The starting design was an 85-residue helical minibinder with no well-defined placement on its target, the phage gp6-like head-tail connector protein from Rhodobacterales. All structures and outcomes here were computed, not measured.

Target sequence: MALTLIPPPVSTPVDLAQLRAHLRLEEGDDTEYLQHCLDVAIAQFDGDDGELGRALIAQSWRESFPWVPAAGGSVELSLSPVSSVLKVEVFNLAGDWDEVPGSAVELFEVGGRSYVSAAAWPRPGRQRAPLRIEYVAGYGAAASAVPRPIGHAILLFAAHLYKAREPVVFDAKPVEVPLSISRLVANYKTWWR

Starting binder: SSSRRAGGVTLEEIAREAERLKEEIRRAEGRLTRADLRELLKSLRELFSRYFAEGGKASPEDLYREGPRLRERIVREYEEAKRRR

Co-folded model of the target and the binder:
Amino acid sequence: MALTLIPPPVSTPVDLAQLRAHLRLEEGDDTEYLQHCLDVAIAQFDGDDGELGRALIAQSWRESFPWVPAAGGSVELSLSPVSSVLKVEVFNLAGDWDEVPGSAVELFEVGGRSYVSAAAWPRPGRQRAPLRIEYVAGYGAAASAVPRPIGHAILLFAAHLYKAREPVVFDAKPVEVPLSISRLVANYKTWWR
Amino acid sequence: SSSRRAGGVTLEEIAREAERLKEEIRRAEGRLTRADLRELLKSLRELFSRYFAEGGKASPEDLYREGPRLRERIVREYEEAKRRR
């Protein structure tokens, strides 16, 4: 399964001003490094490479699947929560993408994971990546939609990265998320993460 | 129940895969990295994906309980193996 982000969101779950306020830093101090720490902290919890299996700010993704389900079958989407399915397409024998009408598609959630089903799926015209689905994942468009424990974990981890900038931590190995921070988000991890 | 079966993949087969993964973790005696654990868990996810792709439907309660419980048992085995090393 391969994911492609369709233009990134314009807002962030935690902004630089919040990080500065948390660290009690003056405007202008270490802006580039603070932004770097914040970006790393967000990436730890957001998106396909994040530890939660979740998108935070609402973002659109196109996901490719290695086969088409049987009649009545479904596929699991890699990111949750999913608010809408934008497009479901199956590659046909003519070399074109056939769209499954939205009215024929059901979006449902089991165990914190999102699934797309249809009573009938078009026959695929090729074996390699014959199905693709575009969907909106995330809690909403604004930072306020992101669960506060996740936002707080991002803030604390960014602050942790900033404070640990001494060469000992960054020279030796990747900085791990402290246990106290991981506990904040434990209930938001999807079951495969 | 019949609602949990699709084609040839059942929730019981998924549970057996989870037990196989736990045995593999025990055999490795704490040598697996977190990346190794993540790769092992993908095989279990693939079975769930096949189950649903083949028309299987579980009640939310059954799958909510079974999926997270199976993952937690595997993670616990990994953490215990790490502590013993």
């Amino acid at each position: 399964m391969a994911l492609t982000l369709i233009p990134p969101p314009v807002s962030t779950p935690v902004d630089l001003a919040q990080l500065r306020a948390h660290l009690r830093l003056e405007e202008g101090d270490d802006t580039e490094y603070l932004q770097h720490c914040l970006d790393v902290a967000i990436a730890q919890f957001d998106g396909d490479d994040g530890e939660l299996g979740r998108a935070l700010i609402a973002q659109s993704w196109r996901e490719s699947f290695p086969w088409v389900p049987a009649a009545g079958g479904s596929v699991e989407l890699s990111l949750s929560p999913v608010s809408s399915v934008l497009k479901v397409e199956v590659f046909n024998l003519a070399g074109d993408w056939d769209e499954v009408p939205g009215s024929a598609v059901e979006l449902f959630e089991v165990g914190g994971r999102s699934y797309v089903s249809a009573a009938a799926w078009p026959r695929p015209g090729r074996q390699r990546a014959p199905l693709r689905i575009e969907y909106v994942a995330g809690y909403g468009a604004a930072a306020s939609a992101v669960p506060r424990p996740i936002g707080h974990a991002i803030l604390l981890f960014a602050a942790h990265l900033y404070k640990a900038r001494e060469p000992v931590v960054f020279d030796a190995k990747p900085v791990e998320v402290p246990l106290s921070i991981s506990r904040l988000v434990a209930n938001y991890k999807t079951w495969w993460r | 129940s019949s609602s949990r079966r699709a084609g040839g993949v059942t929730l019981e087969e998924i549970a057996r895969e989870a037990e196989r993964l736990k045995e593999e973790i025990r055999r490795a005696e704490g040598r697996l990295t977190r990346a190794d654990l993540r790769e092992l868990l993908k095989s279990l996810r693939e079975l769930f994906s096949r189950y649903f792709a083949e028309g299987g439907k579980a009640s939310p309660e059954d799958l909510y309980r079974e999926g997270p419980r199976l993952r937690e048992r595997i993670v616990r085995e990994y953490e215990e193996a790490k502590r013993r090393r």

Each design was made from the best one so far, called the parent, and compared with it. Substitutions are always in the binder, and target residues are identified as such.

## Design 1: K57->E

K57->E likely made the binder looser than its parent. The substitution reversed a charge in a loop, but neither version had a reliable docking position, so no contact could explain the loss. The starting design remained the parent.

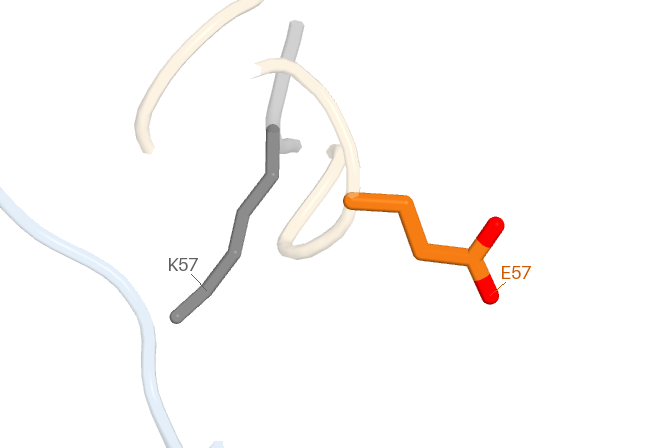
K57->E, with the old binder laid onto the new pose, the old side chain gray and the new one orange; target residues, blue in close-ups, are too distant to appear. These views use one predicted model apiece and draw its polar contacts as dashes; the text goes by what most predictions agree on, which may be fewer bonds.

## Design 2: R45->M

With R45->M introduced, predicted affinity for the target fell. Methionine kept a long side chain on helix 2 while removing its positive charge. The placement was again uncertain before and after, leaving the cause open, and R45 stayed.

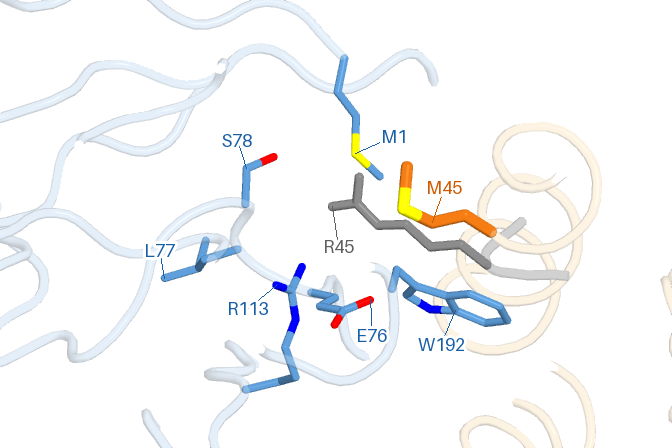
R45->M with target residues including E76, R113 and W192.

## Design 3: S49->R/Y64->S/R73->E

The outcome of S49->R/Y64->S/R73->E was a predicted gain in binding, and the binder now took up a defined position. On helix 2, R49 formed a salt bridge with target E63 and lay against target F65 and E76. On helix 3, S64 only grazed target V110 and G111, while E73 had no consistent partner.

Arginine can reach a carboxylate that serine cannot, and its long stem can rest on an aromatic ring. That made R49 a plausible contributor, although no substitution was tested alone. All three were carried forward.

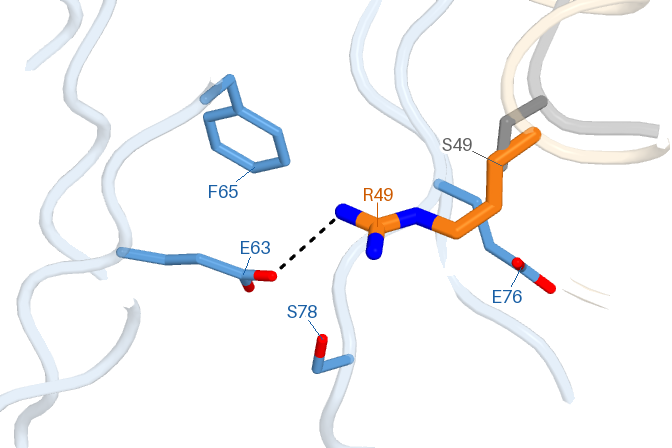
S49->R with target E63, F65, E76 and S78.

## Design 4: K42->W/R45->Y/R71->I

After K42->W/R45->Y/R71->I, predicted affinity was far lower, and the binder no longer docked convincingly. In the parent, K42 had only brushed target W192, but R45 had formed a salt bridge with target E76 and leaned on target W191 and W192. R71 had also rested on target W191 and hydrogen-bonded to its backbone.

Both arginines sat near positive target residues, R45 by R113 and R71 by K189. Their useful contacts may have outweighed that repulsion, though the added tryptophan could share the blame. The parent was kept.

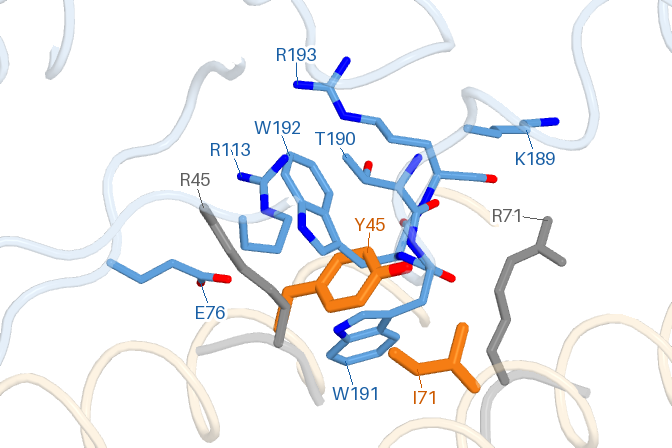
R45->Y and R71->I laid onto the parent's pose, with target residues including E76, R113, K189, W191 and W192.

## Design 5: R38->D

R38->D likely loosened binding relative to the parent. R38 on helix 2 had lain against target R193, so an acid might have been expected to pair with it. Instead, the placement became uncertain. Aspartate may have been too short to replace the arginine's packing, and it was dropped.

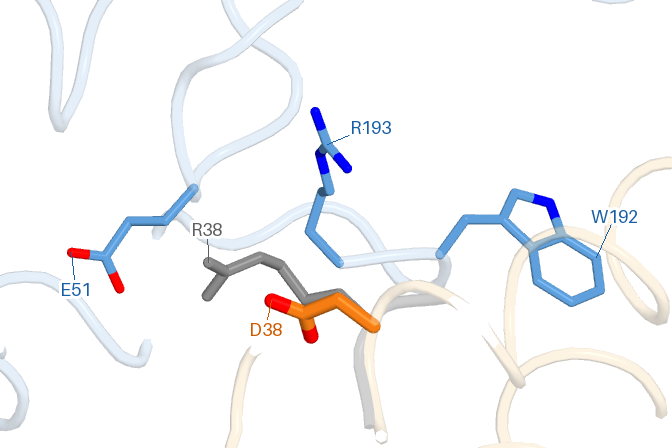
R38->D with target E51, W192 and R193.

## Design 6: E61->A

With E61->A introduced, computed affinity fell. E61 on helix 3 had rested against target V110, whereas the alanine variant could not be placed reliably. Glutamate offers methylene groups as well as charge, so shortening it perhaps removed useful contact with the valine. E61 was retained.

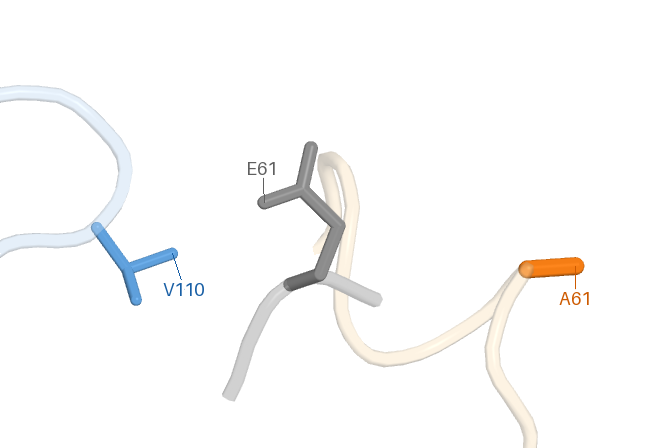
E61->A laid onto the parent's pose, with target V110.

## Design 7: L44->F/R50->K/G67->Y

The outcome of L44->F/R50->K/G67->Y was a large predicted loss of binding, with no dependable docking position. In the parent, L44 had sat against target W191 and R50 against target W67, while binder G67 just reached target W191. Adding two aromatic rings near W191 may have crowded it, and lysine lacks arginine's flat group for lying on a tryptophan. The effects could not be separated, and none of the substitutions was kept.

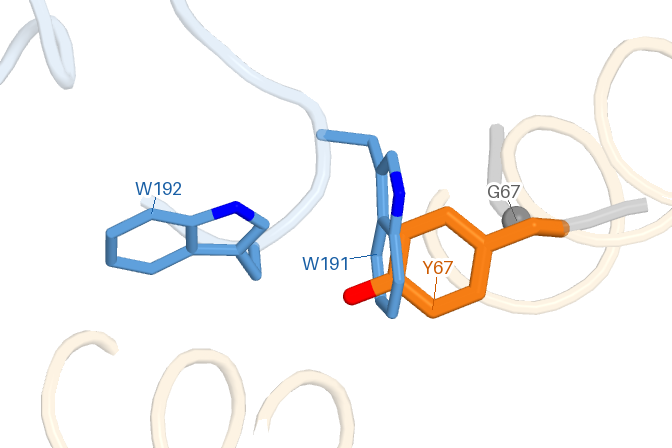
G67->Y laid onto the parent's pose, with target W191 and W192.

## Design 8: R49->V/F52->R/G67->I

After R49->V/F52->R/G67->I, modelled affinity was lower and the binding position was unresolved. Valine could not reproduce the salt bridge from R49 to target E63. F52 had contacted target Y115 and shared a backbone hydrogen bond with target S74, and isoleucine added bulk where G67 had skimmed target W191. Any of these changes could have mattered, and the parent stood.

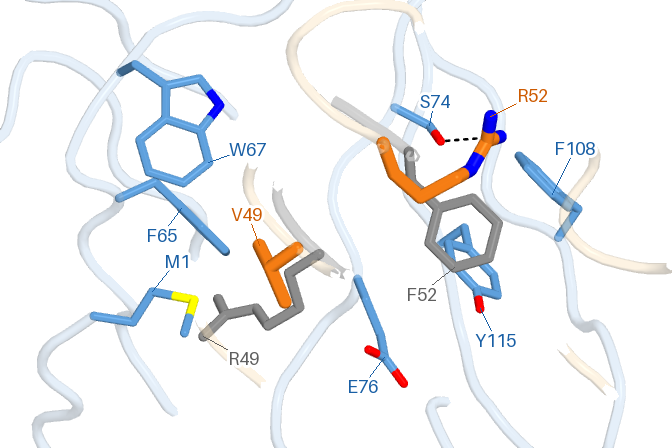
R49->V and F52->R with target residues including F65, S74, E76 and Y115.

## Design 9: L21->I

L21->I likely made the binder tighter than its parent. Neither residue at this helix 1 position touched the target consistently, so the contacts did not explain the gain. An effect on how the binder's own helices fit together was one possibility. I21 was carried forward.

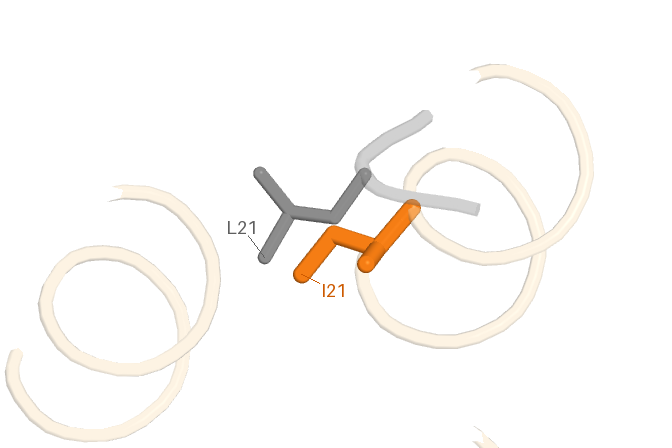
L21->I, with no target residue near enough to draw.

## Design 10: P68->V

With P68->V introduced, predicted affinity held about steady. Valine on helix 3 lay against target W191 as proline had, suggesting that either compact nonpolar side chain could serve. Elsewhere, F52 traded its backbone hydrogen bond with target S74 for a packing contact, and P60 picked up target Y115. With no clear benefit, P68 stayed.

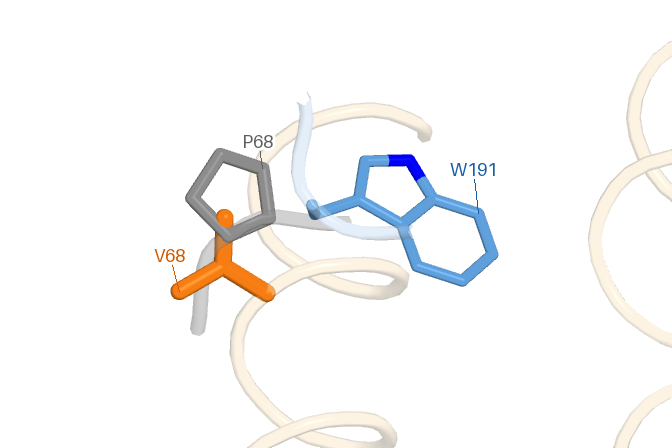
P68->V with target W191.

## Design 11: L41->F/R45->Y/E61->Y

The outcome of L41->F/R45->Y/E61->Y was a loss of predicted binding. F41 still met target W192, and Y61 still met target V110. Y45 preserved the packing against target W191 and W192 and hydrogen-bonded to target E76, R113 and W192, but the salt bridge to E76 was gone.

Those hydrogen bonds may not have made up for the charge pair. That reading fitted the earlier losses on replacing R45, although the other new rings could also have contributed. The parent was unchanged.

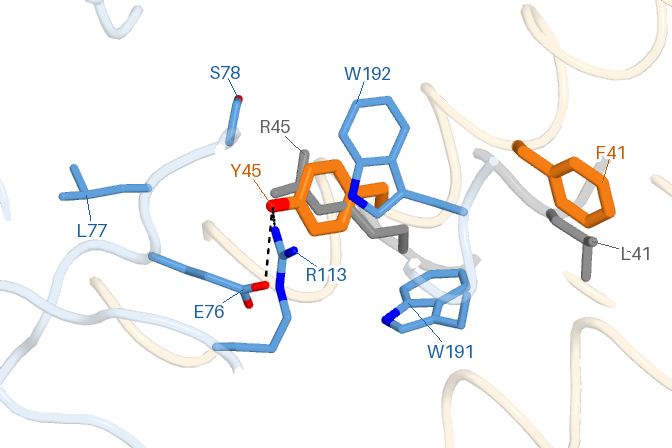
R45->Y and L41->F with target residues including E76, R113, W191 and W192.

## Design 12: R71->P

After R71->P, expected affinity was far lower, and the binder had no settled place on the target. R71 had provided packing against target W191 and a hydrogen bond to its backbone. Proline cannot donate that bond and also tends to disrupt helices, so lost contacts and a distorted helix 3 were both plausible causes. R71 was kept.

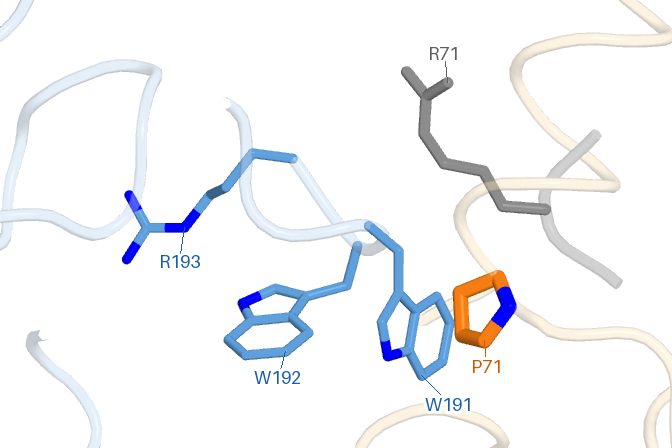
R71->P laid onto the parent's pose, with target W191, W192 and R193.

## Design 13: A53->F

A53->F likely gave a looser binder than the parent. A53 on helix 2 had nestled against target W67, with backbone hydrogen bonds to target A70 and S74. Phenylalanine touched target W67, S74, E76 and Y115, but those bonds disappeared and the binder shifted.

L41 lost target W192, and L44 and R45 lost target W191. F48 gained target W192, while R38 and R45 ended up near the positive charge of target R193. The ring was probably too large to let the backbones approach closely, and A53 stayed.

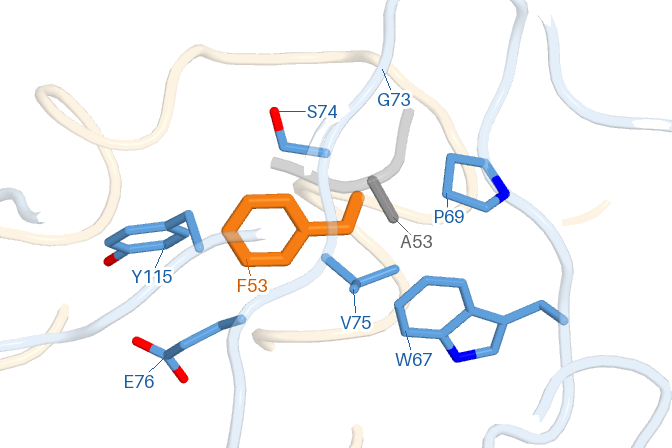
A53->F with target residues including W67, S74, E76 and Y115.

## Design 14: F52->Q

With F52->Q introduced, predicted affinity rose sharply. Glutamine on helix 2 kept the backbone hydrogen bond to target S74 and the contact with target Y115, and added further hydrogen bonding and packing with S74. An amide probably suited this serine-bearing loop better than a phenyl ring, since it offered polar partners while retaining some packing surface. This design became the parent.

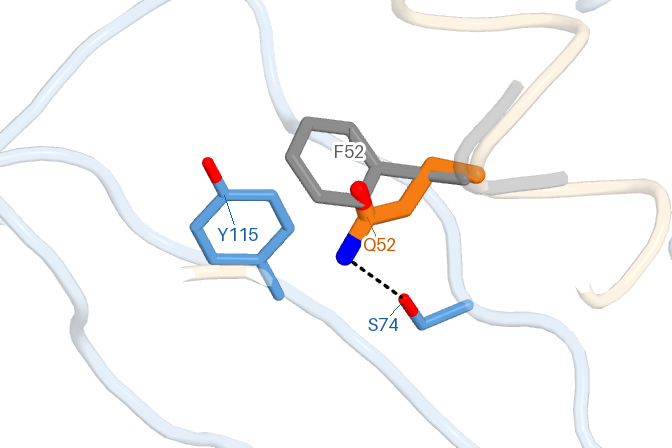
F52->Q with target S74 and Y115.

## Design 15: K42->E/R65->E

The outcome of K42->E/R65->E was a computed gain in binding. K42 had made only glancing contact with target W192, whereas E42 formed a salt bridge with target R193. Position 65 on helix 3 had no lasting target contact in either form.

Elsewhere, R45 gained a hydrogen bond to the backbone of target L77, P60 moved from target V110 to F108, Q52 lost target Y115, and R38 came near the like charge of target R193. The salt bridge was the most direct explanation, but its effect was not isolated. Both substitutions were carried forward.

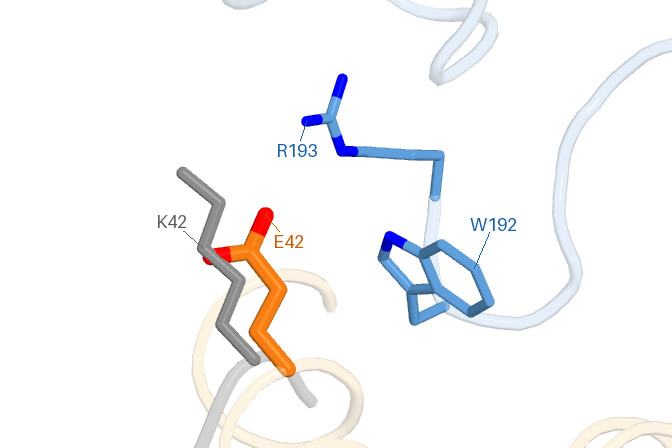
K42->E with target W192 and R193.

## Design 16: Q52->L/G67->M/P68->Y

After Q52->L/G67->M/P68->Y, predicted affinity was much lower. L52 kept the backbone bond to target S74 and touched target Y115. M67 pressed against target V110, G111 and W191, where glycine had hardly made contact. Y68 stayed on target W191 and hydrogen-bonded to the backbone of target G111.

However, the binder shifted, and both E42 and R38 lost target R193. The added bulk on helix 3 may have bought local contacts at the expense of the overall fit, though losing glutamine could also have hurt. The parent was retained.

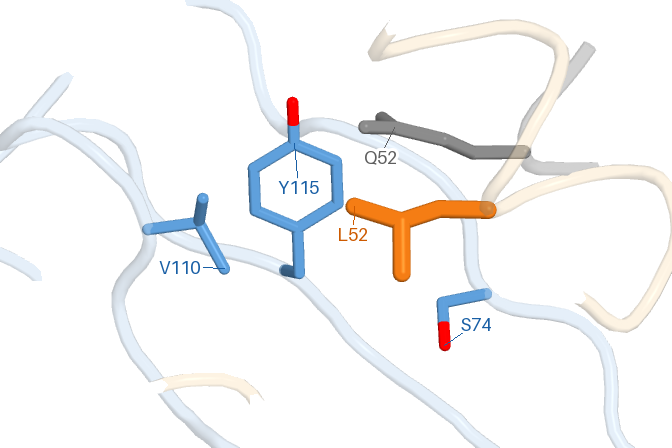
Q52->L with target S74, V110 and Y115.

## Design 17: L44->A/E46->V

L44->A/E46->V likely made the binder far looser, and its placement became unreliable. L44 had lain against target W191, while E46 had only brushed target W67. Trimming the leucine probably removed useful hydrophobic contact, but valine also removed a charge and is a poorer helix former than glutamate. Neither substitution was kept.

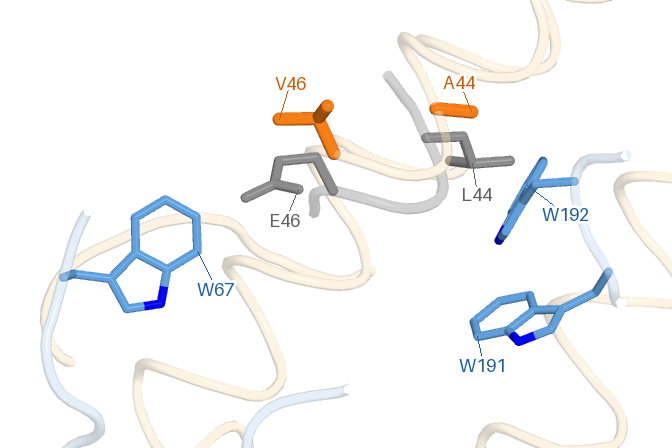
L44->A and E46->V with target W67, W191 and W192.

## The best design and what the target favored

Design 15 was the best overall, with a confidently modelled interface and far better predicted binding than the start. It carried L21->I/K42->E/S49->R/F52->Q/Y64->S/R65->E/R73->E.

Final binder: SSSRRAGGVTLEEIAREAERIKEEIRRAEGRLTRADLRELLESLRELFRRYQAEGGKASPEDLSEEGPRLREEIVREYEEAKRRR

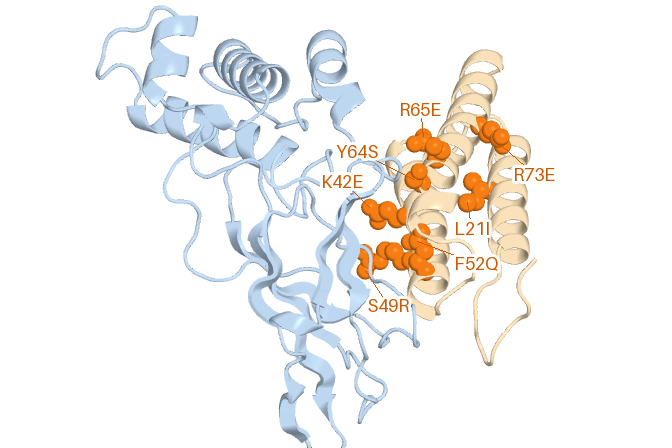
The final complex, with the target pale blue, the binder pale orange and side chains that differ from the start shown as orange spheres.

The predictions favored an interface carried by helices 2 and 3 and built around target tryptophans. Binder L44, F48 and P68 gave target W191 a nonpolar surface, joined by the long side chains of R45 and R71. L41 and R45 covered target W192, while R50 and A53 met target W67. On helix 3, P60 rested on target F108 and Y115, and E61 on target V110.

Around that packing, the favored designs had long side chains of complementary charge: arginine at 45 for target E76, arginine at 49 for target E63, and glutamate at 42 for target R193. At the target loop containing A70 and S74, the predictions preferred a small alanine at 53 and a polar glutamine at 52, the clearest gain from a single substitution. Away from the interface, they preferred isoleucine at 21.

They argued against a large ring at 53, proline at 71, aspartate at 38, alanine at 61 and replacing R45. Changing L44 or enlarging G67 also looked unfavorable, though both were tried only in combinations. Extra local contacts did not improve predicted binding when they came with a shift that broke contacts elsewhere.